Researcher: The target is the protein component of ribonuclease P, from the Cyanobacteriota/Melainabacteria group: MVLEREIKAKAVVRFWRREEKREESVLLPKPERLSKASEIKATLKTRQYFSSTPLLSLVARDNARACSRLVVVTPKKLGNACKRNRIRRVICAAYCEIRHKIAKNIDLVVFPERPADDPSLAKSRKELHNCLIRAKLLCNA

The starting nanobody, numbered sequentially along its chain, is: QVQLQESGGGLVQPGGSLRLSCAASGTPLSRYFPGWYRQAPGKERELVASILSRYFDDYAESVEGRFTISRDNVKNTLYLQMNSLKPEDTAMYYCRDEEDDSWGQGTQVTVSS

In silico complex, binder last:
Amino acid sequence: MVLEREIKAKAVVRFWRREEKREESVLLPKPERLSKASEIKATLKTRQYFSSTPLLSLVARDNARACSRLVVVTPKKLGNACKRNRIRRVICAAYCEIRHKIAKNIDLVVFPERPADDPSLAKSRKELHNCLIRAKLLCNA
Amino acid sequence: QVQLQESGGGLVQPGGSLRLSCAASGTPLSRYFPGWYRQAPGKERELVASILSRYFDDYAESVEGRFTISRDNVKNTLYLQMNSLKPEDTAMYYCRDEEDDSWGQGTQVTVSS
Repeated sequence: MVLEREIKAKAVVRFWRREEKREESVLLPKPERLSKASEIKATLKTRQYFSSTPLLSLVARDNARACSRLVVVTPKKLGNACKRNRIRRVICAAYCEIRHKIAKNIDLVVFPERPADDPSLAKSRKELHNCLIRAKLLCNA
Repeated sequence: QVQLQESGGGLVQPGGSLRLSCAASGTPLSRYFPGWYRQAPGKERELVASILSRYFDDYAESVEGRFTISRDNVKNTLYLQMNSLKPEDTAMYYCRDEEDDSWGQGTQVTVSS
């Protein structure tokens, strides 16, 4: 079957659907969640904005919706489900504090670069902010 | 600006394998977003594989499970391992550093029985 599909794209979709959907709904309203596999894949393939730091990288594109949407990709290599949930919560919280400064409506895919027990995870807000500045996505930036 | 030189292309039978190399010089390859693109005759250039993070690589649907992108930071080289090659994989393959917006000259891959 063609279920062997793109491992990394499948990991993004499965992760969103199965293990982490409920956690993201606590932090983000449903319209602000990037969840469809096809839309995530399209964002990766037709990225207009991209930036990276040692802590995370991001890819984004403009969307035609009323708000920006986020997905945080946490492959199993980053840790067990508990550790991956922690990474997502930290990055989602950082996004929620910054999202009002985003100048346009975007679909945003964030890739954490450090495992959950890395003490630098506490810097995710600053690093997400820096990535958005370098990608020229913030108001007044 | 990074300068990119591809090698490893050639003629191979269906089901065969090739490993492409992209040697970078001048400056190091960017930490993220280096990738491989290809262009078949009469078609537009398309993304084959790109490194998006240390834990996530992106692949074209048509090559997923058969191709593997990797890099060697000591040798400043990007690789594309191509297994189970098919005639539709025939194309000129290009290395690109997306952050630096740099391209290599290309290496031809031909899959023919």

Modeller: All structures and binding effects here are computed rather than measured, and may be mistaken.

Researcher: What does D57W in the binder's CDR2 do?

Modeller: Predicted affinity is about the same. Asp57 has no steady contact, whereas tryptophan rests against target Glu6 and forms backbone hydrogen bonds with Ile7 and Ala9. These extra contacts bring no evident benefit, so the starting design remains the template.

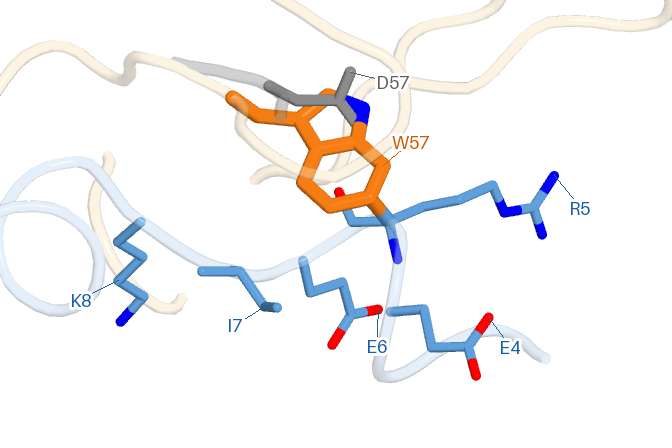
D57W near target Glu6 and Ile7, with the old side chain gray, the new one orange and target residues blue. The close-ups each come from a single predicted structure, whose polar contacts are dashed; the text counts only contacts that most of the models share.

Researcher: And E99D, in CDR3?

Modeller: The variant is less likely to bind, by the model, and has no reliable pose. Glu99 only grazes target Phe50 and Ser52, so its contacts hardly explain why a shorter acid does worse. We keep the template.

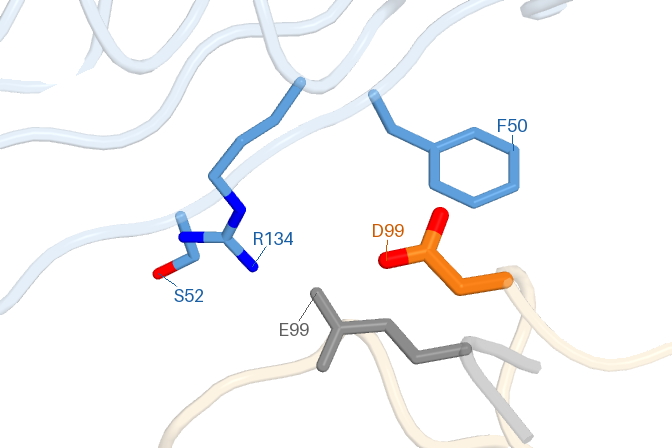
E99D with target Phe50, Ser52 and Arg134.

Researcher: How do Y55L and F56L fare together in CDR2?

Modeller: Predicted affinity is much lower. Tyr55 lies against target Lys77, Leu78 and Glu113, while Phe56 covers Leu44, Val73 and Phe111. With two leucines, no convincing pose emerges. Broad rings may fill this surface better, though the two losses cannot be separated.

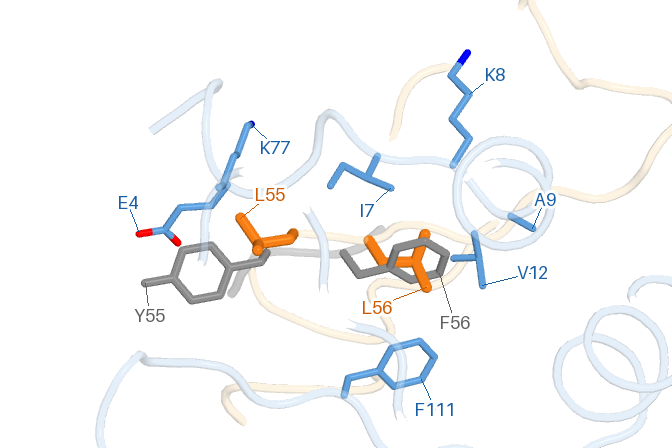
Y55L and F56L with target residues including Lys77 and Phe111.

Researcher: What about S53G with Y55S, in the same loop?

Modeller: The model makes this pair far less likely to bind and cannot place it reliably. Glycine removes the side chain touching target Phe111, and serine removes the ring beside Lys77 and Leu78. Lost packing or a floppier loop could be responsible.

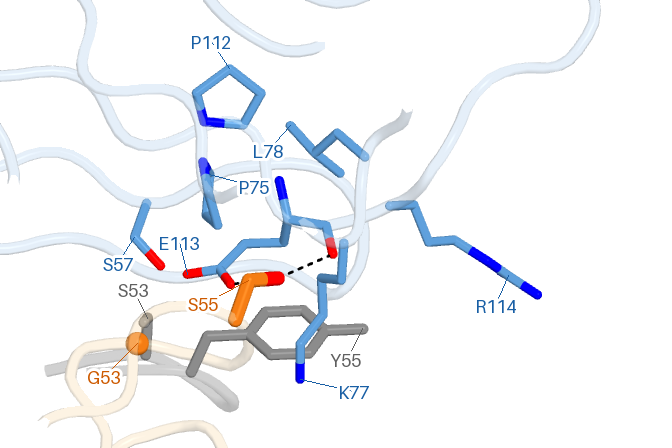
S53G and Y55S with target Lys77, Leu78 and Glu113.

Researcher: Suppose we combine D57F and Y59L in CDR2.

Modeller: Predicted affinity barely moves, although the pose shifts. Phe57 gains packing with target Ala9 and Lys10, plus a backbone hydrogen bond to Lys10. Binder residue 59 switches its backbone hydrogen bond from target Lys41 to Lys45. Binder Glu99 gains a bond to the target's Ser52 backbone, while binder Arg54 loses one to the Glu113 backbone. Gains and losses may cancel, and the template stays.

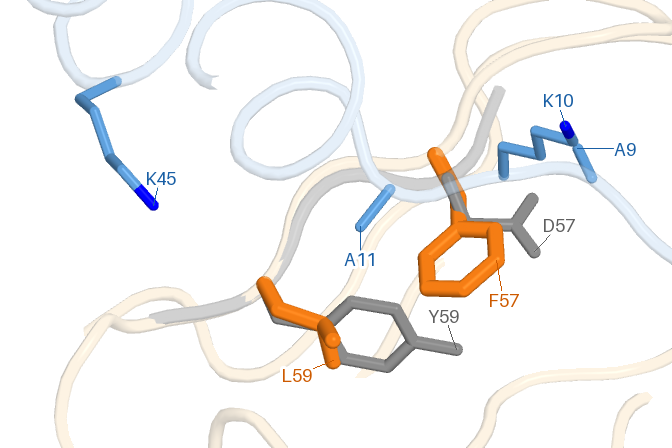
D57F and Y59L near target Ala9, Lys10 and Lys45, with the old binder laid onto the new pose.

Researcher: And L52G with Y59F, also in CDR2?

Modeller: Binding is much less likely, by the model, with no dependable pose. Leu52 bridges target Leu44 and Phe111, and its backbone bonds to Ser57. Glycine would leave that hydrophobic patch uncovered. Tyr59 bonds to target Lys41 through its backbone, which phenylalanine retains, so I suspect L52G, though it is not tested alone.

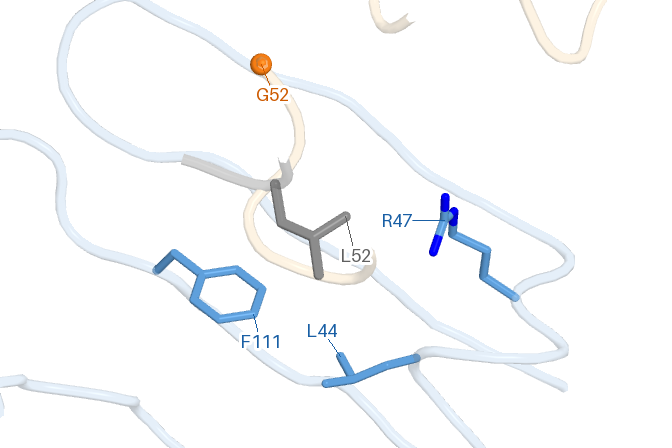
L52G laid onto the template's pose, with target Leu44, Arg47 and Phe111.

Researcher: What happens when D58Y in CDR2 accompanies E99D?

Modeller: Predicted affinity is higher, and this becomes the template. Tyr58 touches target Leu44, as aspartate does, but a ring plausibly suits that greasy neighbor better than a charge. Asp99 only brushes target Phe50. Binder Phe33 trades target Ser51 for Ser52, which binder Tyr32 releases. E99D is unfavorable alone, which points toward the tyrosine, but no variant isolates it.

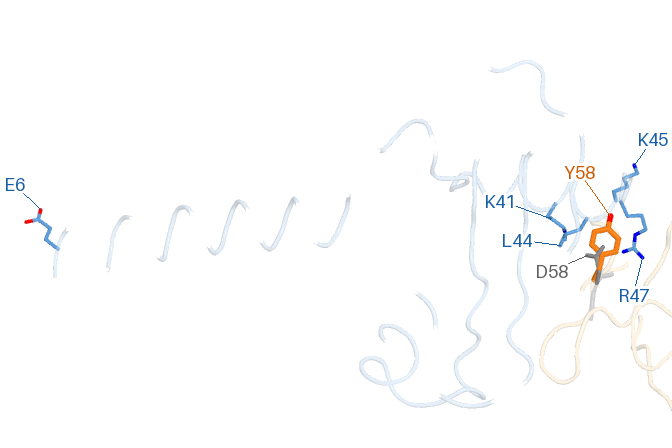
D58Y with target Lys41, Leu44 and Lys45.

Researcher: How does S53I fare on that template?

Modeller: It is far less likely to bind, by the model. Binder Ser53 sits against target Phe111, and with isoleucine no trustworthy pose appears. A hydrophobic side chain might seem a good partner for that ring, but there may be too little room.

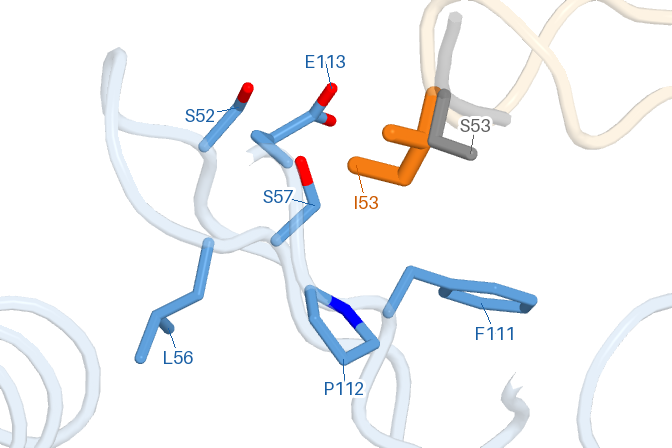
S53I laid onto the template's pose, with target Ser57, Phe111 and Glu113.

Researcher: And S53K?

Modeller: Predicted affinity is again much lower, and the pose is uncertain. Lysine could in principle pair with target Glu113, but it puts a long, charged chain where serine meets Phe111. Crowding would explain both this and the isoleucine result.

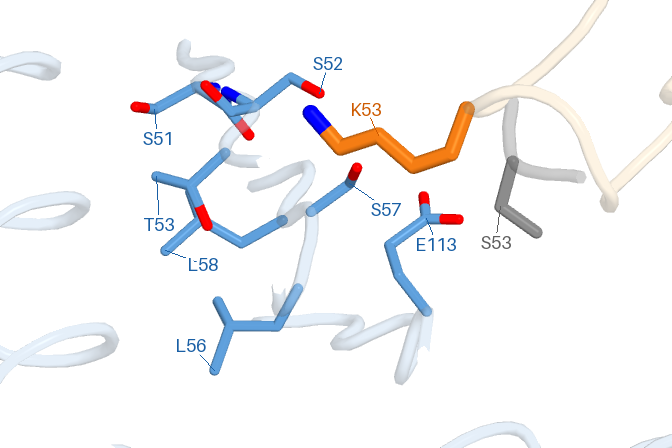
S53K laid onto the template's pose, with target Ser57, Leu58 and Glu113.

Researcher: What about S53A together with D99S?

Modeller: The pair is about as likely to bind, by the model, so the template stands. Ala53 keeps the contact with target Phe111, and Ser99 still just skims Phe50, while binder Tyr55 loses its packing against target Glu113. Small size seems to matter more at position 53 than the hydroxyl.

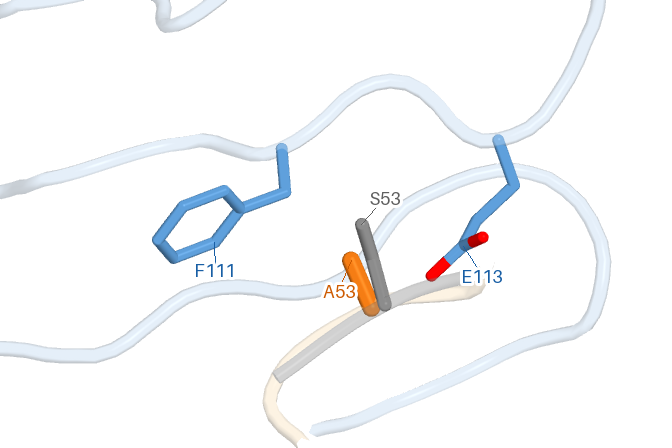
S53A with target Phe111 and Glu113.

Researcher: What does L52W do in CDR2?

Modeller: Predicted affinity is far lower. Leucine nestles against target Leu44 and Phe111, but the tryptophan variant finds no settled pose. Its double ring is probably too bulky for that space.

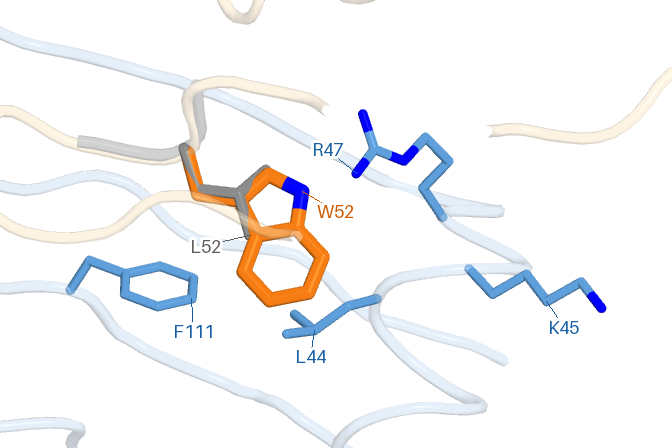
L52W laid onto the template's pose, with target Leu44, Arg47 and Phe111.

Researcher: And R31H in CDR1, with S53V?

Modeller: By the model, binding is much less likely, and the placement is unreliable. Arg31 has no lasting target contact, whereas valine adds a branch beside target Phe111. That fits crowding at position 53, though histidine could contribute.

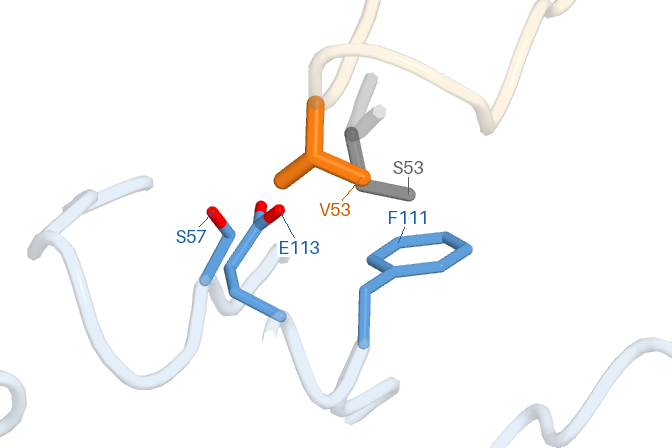
S53V laid onto the template's pose, with target Ser57, Phe111 and Glu113.

Researcher: How about R31K with D57N?

Modeller: Predicted affinity is higher, so both carry forward into the template. One keeps a positive charge and the other removes a negative one, but neither position steadily touches the target, before or after. Binder Phe33 regains target Ser51. The effect may be indirect, and neither mutation can take the credit alone.

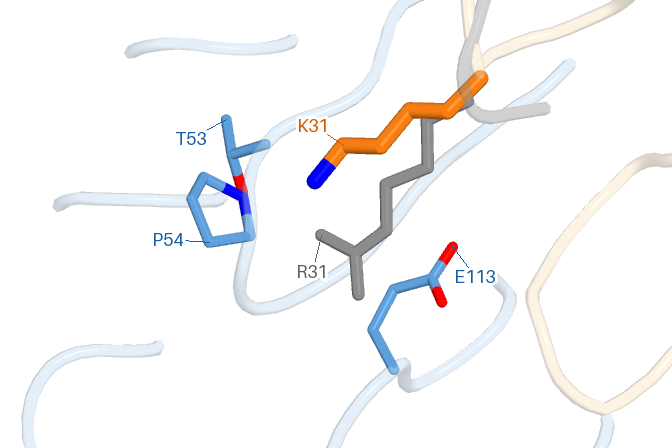
R31K with target Thr53, Pro54 and Glu113.

Researcher: What follows from Y58W in CDR2?

Modeller: This variant is far less likely to bind, by the model. In the template, Tyr58 lies against target Leu44 and Lys45, and tryptophan touches the same pair. The contacts leave the drop unexplained, and we keep tyrosine.

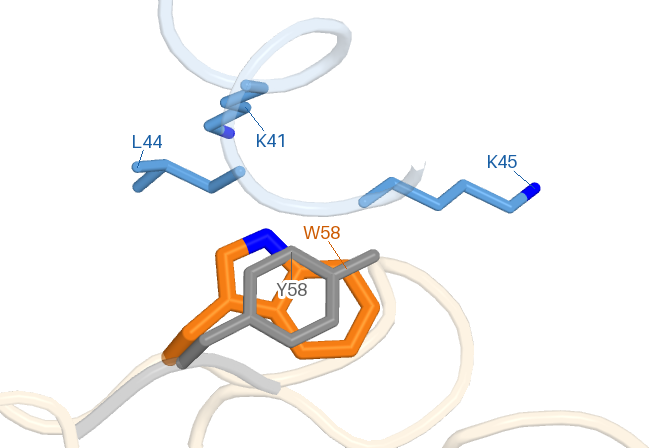
Y58W with target Lys41, Leu44 and Lys45.

Researcher: And P34I, in CDR1?

Modeller: It gives higher predicted affinity and becomes the template. Neither proline nor isoleucine makes a steady target contact. However, binder Tyr32 now packs against target Glu113 and hydrogen-bonds to it, as in the starting design, while binder Tyr55 lets go of that residue. Replacing the rigid proline may let CDR1 settle better.

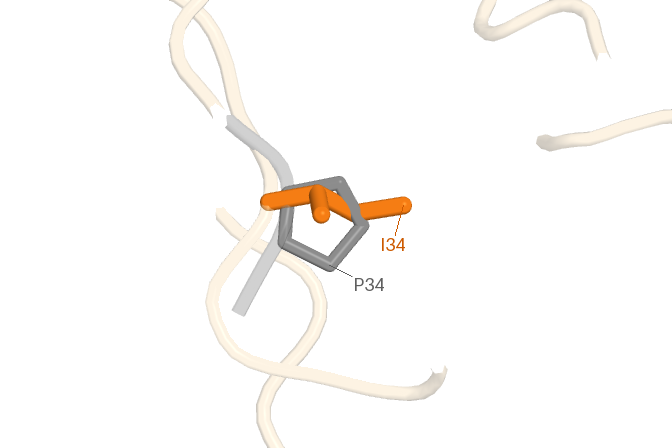
P34I with the old binder laid onto the new pose and no target residue close enough to draw.

Researcher: What about F33L in CDR1 with L52F in CDR2?

Modeller: Predicted affinity is much lower, with no credible pose. Phe33 spans target Phe50, Ser51, Ser57 and Val59, while Leu52 meets Leu44 and Phe111. The smaller residue may underfill the first site, or the ring may crowd the second, as tryptophan seems to.

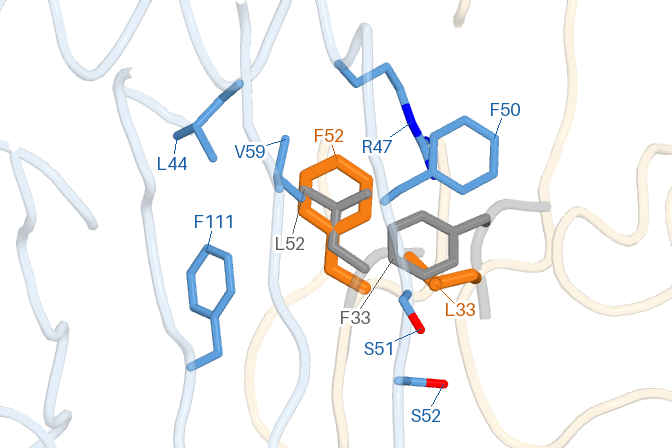
F33L and L52F with target Leu44, Phe50, Val59 and Phe111.

Researcher: Which design comes out best overall?

Modeller: The template carrying R31K, P34I, D57N, D58Y and E99D. Its predicted affinity is far higher than the starting design's, and its interface is confidently modelled. Its sequence is: QVQLQESGGGLVQPGGSLRLSCAASGTPLSKYFIGWYRQAPGKERELVASILSRYFNYYAESVEGRFTISRDNVKNTLYLQMNSLKPEDTAMYYCRDEDDDSWGQGTQVTVSS

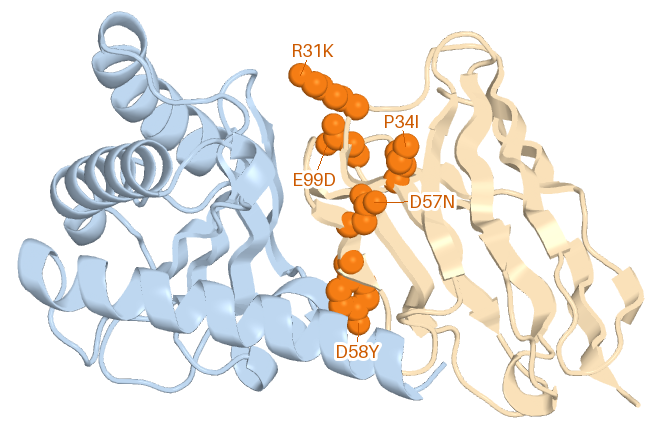
The final complex, with the target pale blue, the binder pale orange and side chains that differ from the start as orange spheres.

Researcher: So what does this target want from a binder?

Modeller: The predictions favor covering target Leu44 and Phe111 with binder Leu52 and Phe56, alongside a small serine or alanine at 53. They favor aromatic rings around that core: Phe33 on the target strands bearing Phe50 and Val59, Tyr55 against the target's Pro75, Lys77 and Leu78, and Tyr58 against its Leu44 and Lys45. The rings at 33, 55 and 56 are only changed in paired mutations, so their individual importance is less certain.

Polar contacts complete the modelled interface. Target Arg47 takes a hydrogen bond from binder Ser50 and a salt bridge from Glu98. Target Glu113 bonds with binder Tyr32 and the Arg54 backbone, and target Lys41 pairs with framework Glu64. Away from direct contact, the predictions favor Ile34 and the combination of Lys31 with Asn57.

They disfavor branched or long side chains at binder position 53, tryptophan at 52 or 58, and combinations that strip side-chain bulk from 33, 52, 55 or 56.